# A helical minibinder against carbon monoxide dehydrogenase

## The starting interface

The target was carbon monoxide dehydrogenase from Candidatus Marsarchaeota group 2, possibly a single domain of it.

Target sequence: MGPEKTISGMIEVEAPPELVLNTIRNIANIERLAPGIQKVVWVDPLKSAARVLVNMKIGSISFEREVDITIKPLGEGAQIDSATYGLEFQALIRVTGFAGGSRIEYTVSGKPTSFAGRIVLDALGERVIQEFSRDFQVKLTSALSGV

Starting binder, 94 residues: SKALIRYLKKIVSDFKEIIEEVEDTDDVEELEDLLFVAKILDALASDLVEEEKEKDDDDDDAEEIERLRAEIKRLKKEVAAKVKEKKARIAASS

The two are predicted to dock like this:
């Protein structure tokens, strides 16, 4: 299939690692964790899933689409998955404790699953992933400052 | 400037592939995705051309860039028209 685009980042927060993990693993927090969500359509805590309305803007075009998101625990972190427009997106989050709080390392990736998705990723791939990662970092920092 | 011309030509080529896929598919969801991609490519082309104008106003490539930009606008409109026509045919046959 076409090339996957990936970007990684790291932030440090004062919250202890247990609180960070409880926050990022709880699908009810999805609006606080993920950028671009205009509204939450439903949340299913038992399946750790939600349907959200995403509003995105690229240049002069804005678009909206309902997207299903899942969160699952992964080692000392979480995996957040979603799919739209023939693209699969994944955020892998790892949390490490230290004396001053928690270190949160993340990898955000997108890969094509359709012809349309390949064209989008080829044309915009690094730009979209970089902007999403930057916005994700801001959201995550804000969410954990409130804990 | 030559890098921008190459990139715009790539976008034109992508539009031609999109039009072929629109003609080949009967999947309404794929048709809507293809129209969405066409809109993204058009917006990207618009942004790139505007950035180039702000950097340099004396390039002998300016006419070629404007020609390619106009072609991309035309192709986006063509994709939109073909998707609409094909969705109507699919609806009529159900």
């Amino acid at each position: 299939m076409g090339p996957e685009k990936t970007i990684s980042g790291m932030i440090e927060v004062e919250a202890p690692p247990e609180l960070v993990l409880n926050t990022i693993r709880n699908i009810a927090n999805i609006e606080r964790l993920a950028p671009g969500i205009q509204k939450v359509v439903w949340v299913d805590p038992l399946k750790s899933a939600a349907r959200v309305l995403v509003n995105m803007k690229i240049g002069s075009i804005s678009f909206e689409r309902e997207v299903d998101i899942t969160i699952k625990p992964l080692g000392e972190g979480a995996q957040i998955d979603s799919a739209t427009y023939g693209l699969e997106f994944q955020a892998l989050i790892r949390v490490t404790g230290f004396a001053g709080g928690s270190r949160i390392e993340y990898t955000v990736s997108g890969k094509p699953t359709s012809f349309a998705g390949r064209i989008v990723l080829d044309a915009l791939g690094e730009r979209v992933i970089q902007e999403f990662s930057r916005d994700f970092q801001v959201k995550l920092t804000s969410a954990l400052s409130g804990v | 400037s030559k890098a921008l011309i190459r990139y715009l030509k790539k976008i034109v080529s992508d539009f031609k592939e999109i039009i072929e896929e629109v003609e080949d598919t009967d999947d309404v969801e794929e048709l809507e995705d293809l129209l969405f991609v066409a809109k993204i490519l058009d917006a990207l082309a618009s942004d790139l051309v505007e950035e180039e104008k702000e950097k340099d106003d004396d390039d002998d490539d300016a006419e070629e860039i404007e020609r390619l930009r106009a072609e991309i606008k035309r192709l986006k409109k063509e994709v939109a028209a073909k998707v609409k026509e094909k969705k109507a045919r699919i609806a009529a046959s159900s």

All structures and outcomes here reflect a model's predictions, not laboratory measurements.

Binder helix 2 lay across a largely hydrophobic surface. Its Phe36 rested on target Phe63 and Tyr85, while Val37, Ile40, Leu41 and Leu44 ran along the target's helical stretch from Ala116 to Leu124. Binder Glu29 and Asp33 formed salt bridges with target Arg65, and helix 1 reached target Phe115, Arg118, Ile119 and Ala123.

Each trial mutated the binder and was compared with the template, the best design up to that point.

## The middle of helix 2

Trial 1, F36L, came out far behind in the prediction. Phe36 had packed against target Phe63 and Tyr85, but with leucine the model could not place the binder reliably. The large ring may have been needed to reach those aromatic residues in the starting arrangement.

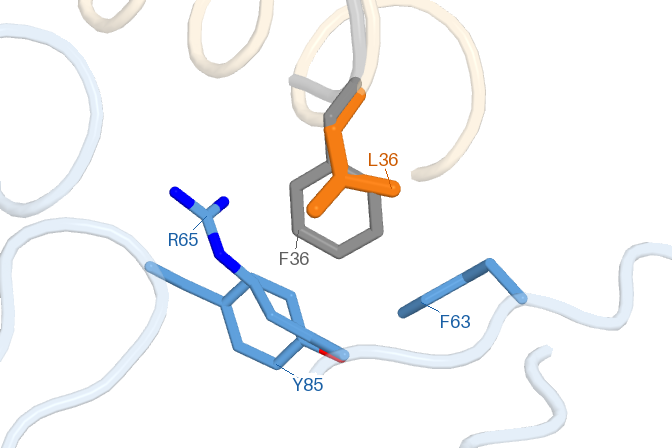
F36L beside target Phe63, Arg65 and Tyr85, with the old side chain gray, the new one orange and target residues blue. Here and below, any dashes link polar atoms that lie close in one sampled model; the discussion ignores those that don't recur across predictions.

In trial 2, V37L decreased predicted affinity. Leucine kept valine's contacts with target Ala116 and Ile119 but lost Val120, and a new backbone hydrogen bond between binder Asp33 and target Tyr85 did not compensate. The site probably suited a more compact side chain.

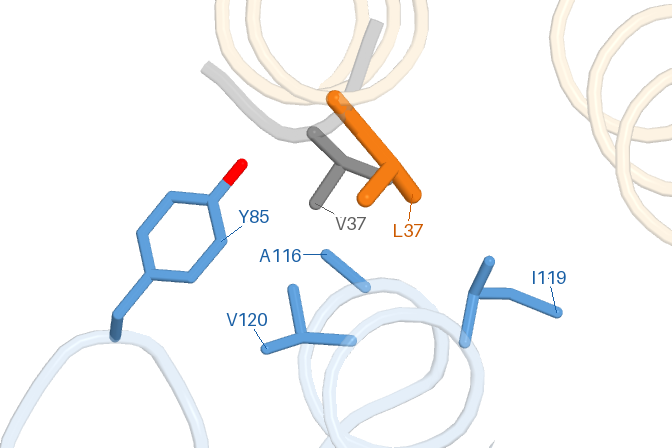
V37L with target Ala116, Ile119 and Val120.

K39A, in trial 3, was predicted to bind worse. Lys39 had only grazed target Ile61, whereas alanine packed against both Ile61 and Phe63. Farther along, binder Leu44 lost target Ala123, so the local gain may have cost some fit elsewhere.

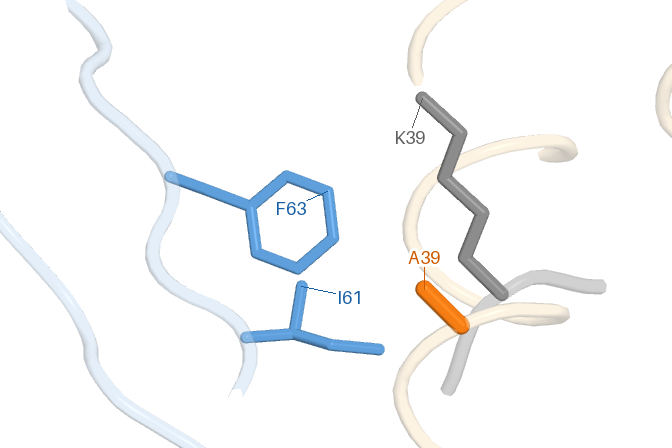
K39A with target Ile61 and Phe63.

Trial 4 combined L41K/L44K and was predicted to be damaging. The leucines had covered target Ile119, Ala123 and Leu124, but Lys41 only brushed Ile119 and Lys44 found no stable partner. Binder Tyr7 also lost its hydrogen bond. Charged side chains probably suited this nonpolar surface poorly, though neither mutation was tried alone.

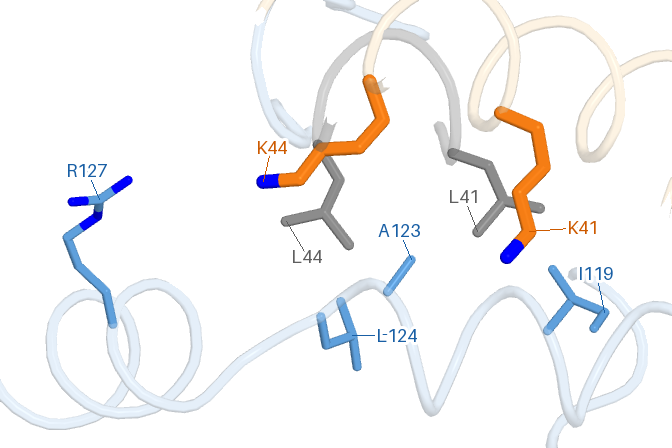
L41K/L44K with target Ile119, Ala123, Leu124 and Arg127.

## Helix 1 and the end of helix 2

In trial 5, D14E increased predicted affinity and became the template. Asp14 had lain against target Ile119. Glutamate, one methylene longer, packed on target Phe115 and formed a salt bridge with Arg118. The binder shifted: its Ile11 now met Ile119, Phe15 met Phe115 as Glu17 and Glu21 left it, and Tyr7 moved its hydrogen bond from the target's Ala123 backbone to Asp122. Setting hydrophobic side chains against hydrophobic partners plausibly explained the gain.

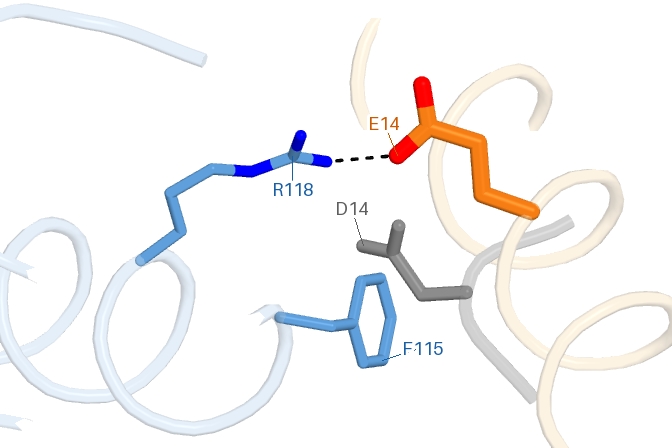
D14E with target Phe115 and Arg118, the old binder laid onto the new pose.

With E51L, trial 6 was expected to be a weaker binder. Neither side chain, late in helix 2, touched the target consistently, yet helix 1 lost its new Ile11 and Phe15 contacts, and Glu14 approached the like charge of target Asp122. The contacts did not show why a remote mutation moved the binder.

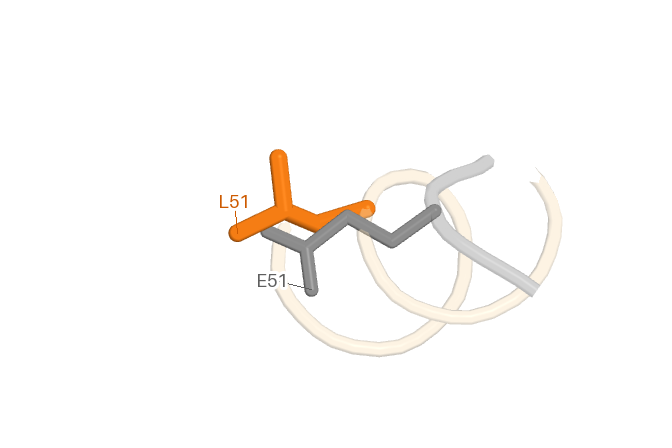
E51L, with the old binder laid onto the new pose and no target residue close enough to draw.

## The aromatic patch and its surroundings

Trial 7 applied F36L to the D14E template and came out ahead in the prediction, so it was carried forward. Leucine kept the contacts that phenylalanine now made with target Phe63, Tyr85 and Val120. Binder Glu29 gained packing against target Arg65, while Ala43 left Ile61. The contrast with trial 1 suggested that the best size at position 36 depended on how the binder sat.

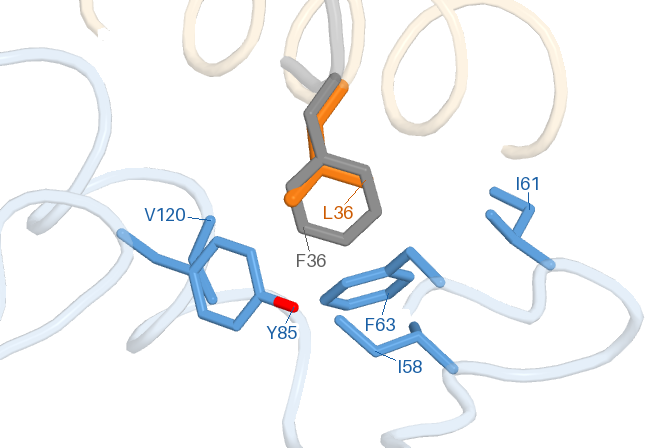
F36L among target Ile58, Ile61, Phe63, Tyr85 and Val120.

I11A/E23D, in trial 8, was predicted to be advantageous, and both mutations joined the template. Ile11 had packed on target Phe115 and Ile119, which alanine scarcely reached, and loop position 23 stayed off the target. Binder Tyr7 added packing against target Asp122, while Leu34 loosened from Phe115. Less bulk may have let helix 1 settle, but the two mutations' effects could not be separated.

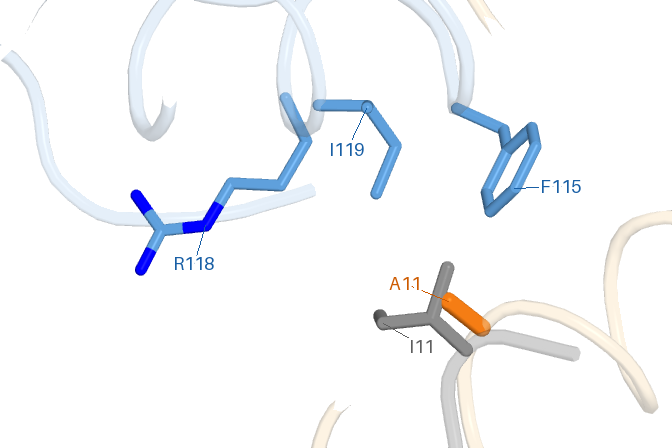
I11A with target Phe115, Arg118 and Ile119.

Trial 9, I18F/E32D, was predicted to bind worse. Phe18 packed on target Phe115 just as isoleucine had, and the shorter Asp32 lost a faint contact with target Arg65. Binder Asp33 and Leu36 both left target Tyr85, a loss that may have outweighed new contacts such as Glu29 with that ring.

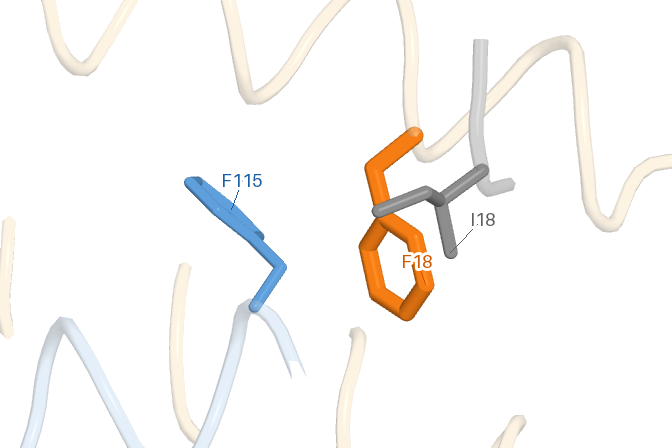
I18F beside target Phe115.

## Positions 33 to 37

Predicted affinity decreased with D33Q in trial 10. Neutral glutamine gave up the salt bridge to target Arg65, instead hydrogen-bonding to the Tyr85 backbone and packing on Tyr85 and Ala116. Binder Leu36 also lost target Tyr85 and Val120. A short acid seemed better able to engage the arginine while preserving nearby packing.

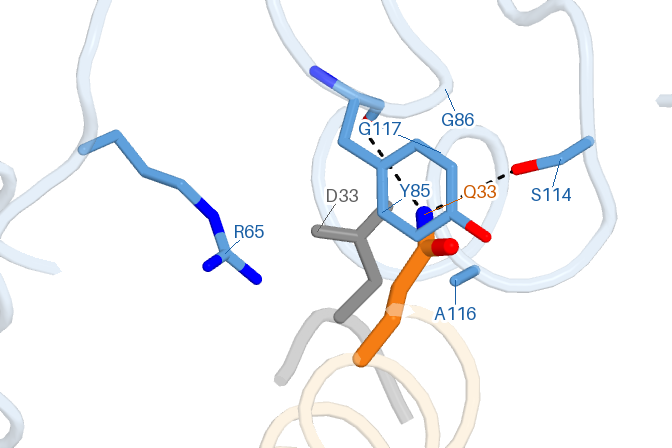
D33Q with target Arg65, Tyr85 and Ala116.

Trial 11, V37I, was predicted to be severely damaging. Isoleucine kept valine's contacts with target Phe115, Ala116 and Ile119, but binder Leu36 lost target Val120 and Ile40 traded Ala123 for Ile58. As with leucine earlier, one extra carbon may have wedged the helices apart.

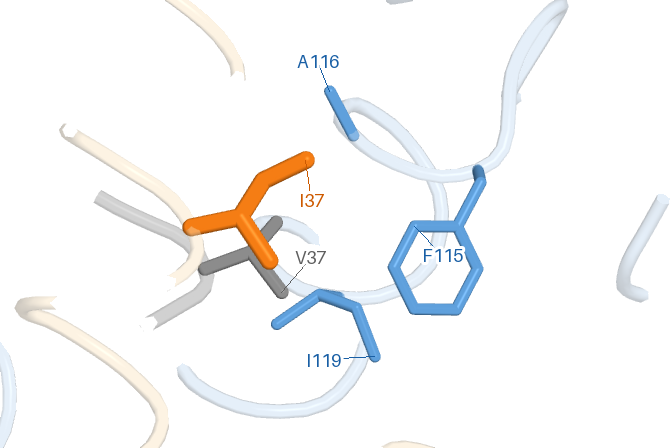
V37I with target Phe115, Ala116 and Ile119.

In trial 12, L36F/V37I came out far behind in the prediction. The restored phenylalanine touched target Phe63 and Val120 but missed Tyr85, and Ile37 lost Ile119. The ring did not rescue V37I, which alone had caused a large predicted drop.

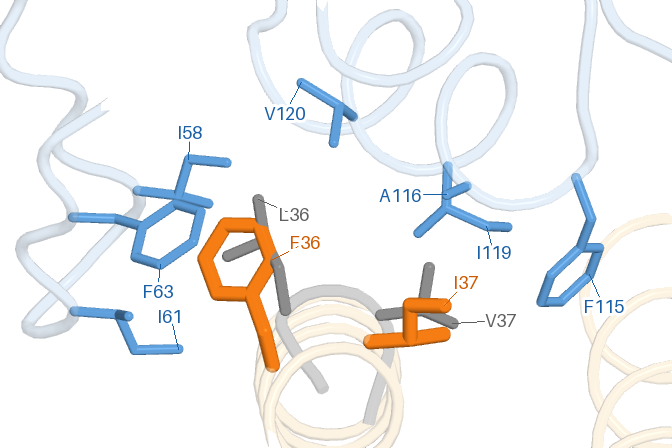
L36F/V37I with target Phe63, Phe115, Ala116, Ile119 and Val120.

## Around target Phe115 and Arg65

F15G, in trial 13, was expected to be a much weaker binder. Glycine removed the ring that had packed against target Phe115. The binder moved, its Tyr7 released target Asp122, and its Glu14 left Phe115 and approached that same acidic residue. Glycine's poor helix propensity may have compounded the lost packing.

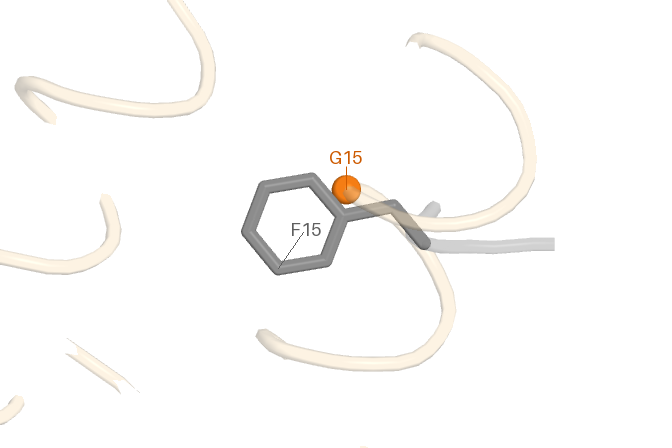
F15G, with the old binder laid onto the new pose and no target residue close enough to draw.

Trial 14 paired E14Q/D33E, and predicted affinity decreased sharply. Gln14 still packed on target Phe115, while Glu33 kept the Arg65 salt bridge but lost Tyr85. As the binder shifted, Leu36 and Ile40 lost target Val120 and Ala123, respectively. Length may have mattered at position 33 as well as charge, although E14Q could also have been responsible.

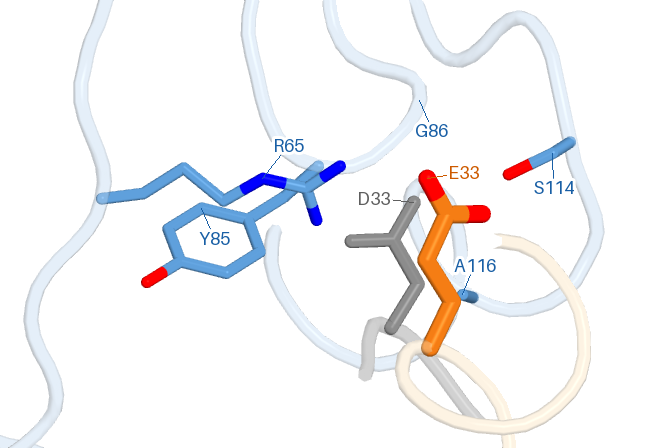
D33E with target Arg65, Tyr85 and Ala116.

With L34E/V37Y, trial 15 was predicted to bind far worse. Leu34 had lightly touched target Phe115, and Val37 had nestled against Phe115, Ala116 and Ile119. The mutant had no dependable placement, so crowding by tyrosine and an ill-suited charge at position 34 remained only possible explanations.

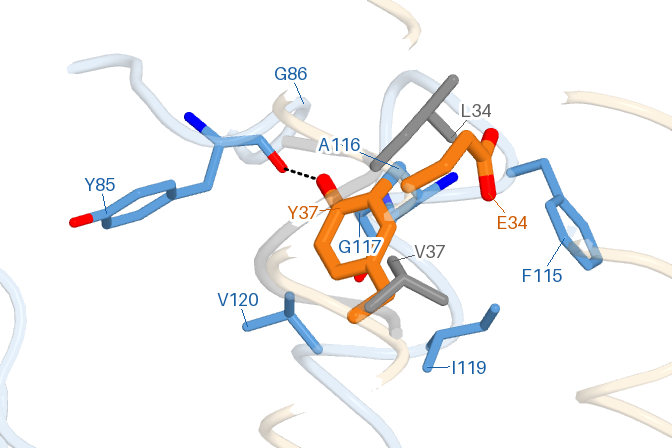
L34E/V37Y with target Tyr85, Phe115, Ala116, Ile119 and Val120.

Trial 16, E32D/L34A, came out far behind in the prediction. Asp32 skimmed target Arg65 as glutamate had, and Ala34 lost the slight contact with Phe115. Binder Asp33 gained target Ala116, while Ile40 lost Ala123. These modest changes did not explain so large a drop.

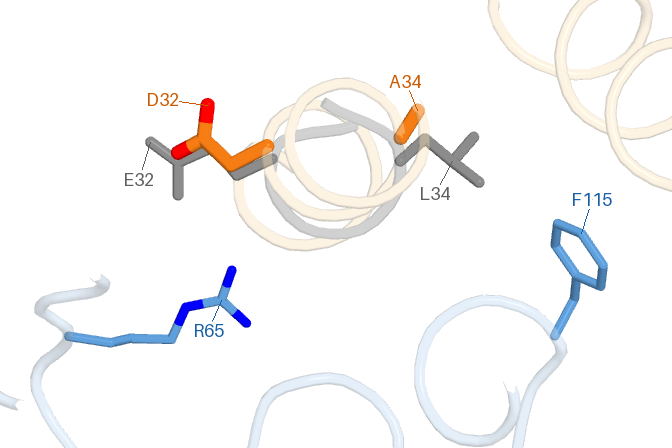
E32D/L34A with target Arg65 and Phe115.

## What the target wanted

The best design came from trial 8 and carried I11A/D14E/E23D/F36L. It was predicted to bind far better than the start, with a confidently modelled interface.

Final sequence: SKALIRYLKKAVSEFKEIIEEVDDTDDVEELEDLLLVAKILDALASDLVEEEKEKDDDDDDAEEIERLRAEIKRLKKEVAAKVKEKKARIAASS

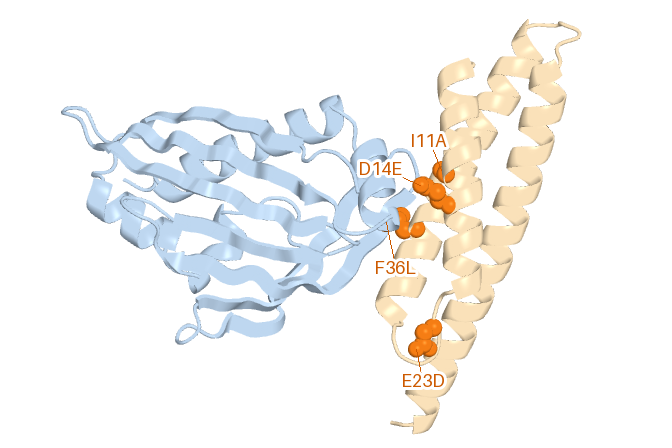
The final complex, with the target pale blue, the binder pale orange and side chains that differ from the start shown as orange spheres.

The predictions favored a closely fitted hydrophobic center on helix 2: compact Val37 against target Phe115, Ala116 and Ile119, with Ile40 against Ile119, Val120 and Ala123. Leucine was preferred at position 36, facing target Phe63, Tyr85 and Val120, but only once D14E had shifted the binder. Beside it, they favored the short acid Asp33, which paired with target Arg65 while touching Tyr85. On helix 1, the favored arrangement gathered Glu14, aromatic Phe15 and Ile18 around target Phe115, with Tyr7 hydrogen-bonded to Asp122.

The predictions argued against enlarging Val37, removing the Phe15 ring, replacing Asp33 with glutamine, trimming Lys39 to alanine, or putting lysines at both 41 and 44. Keeping the whole interface seated appeared to matter more than adding contacts at any one position.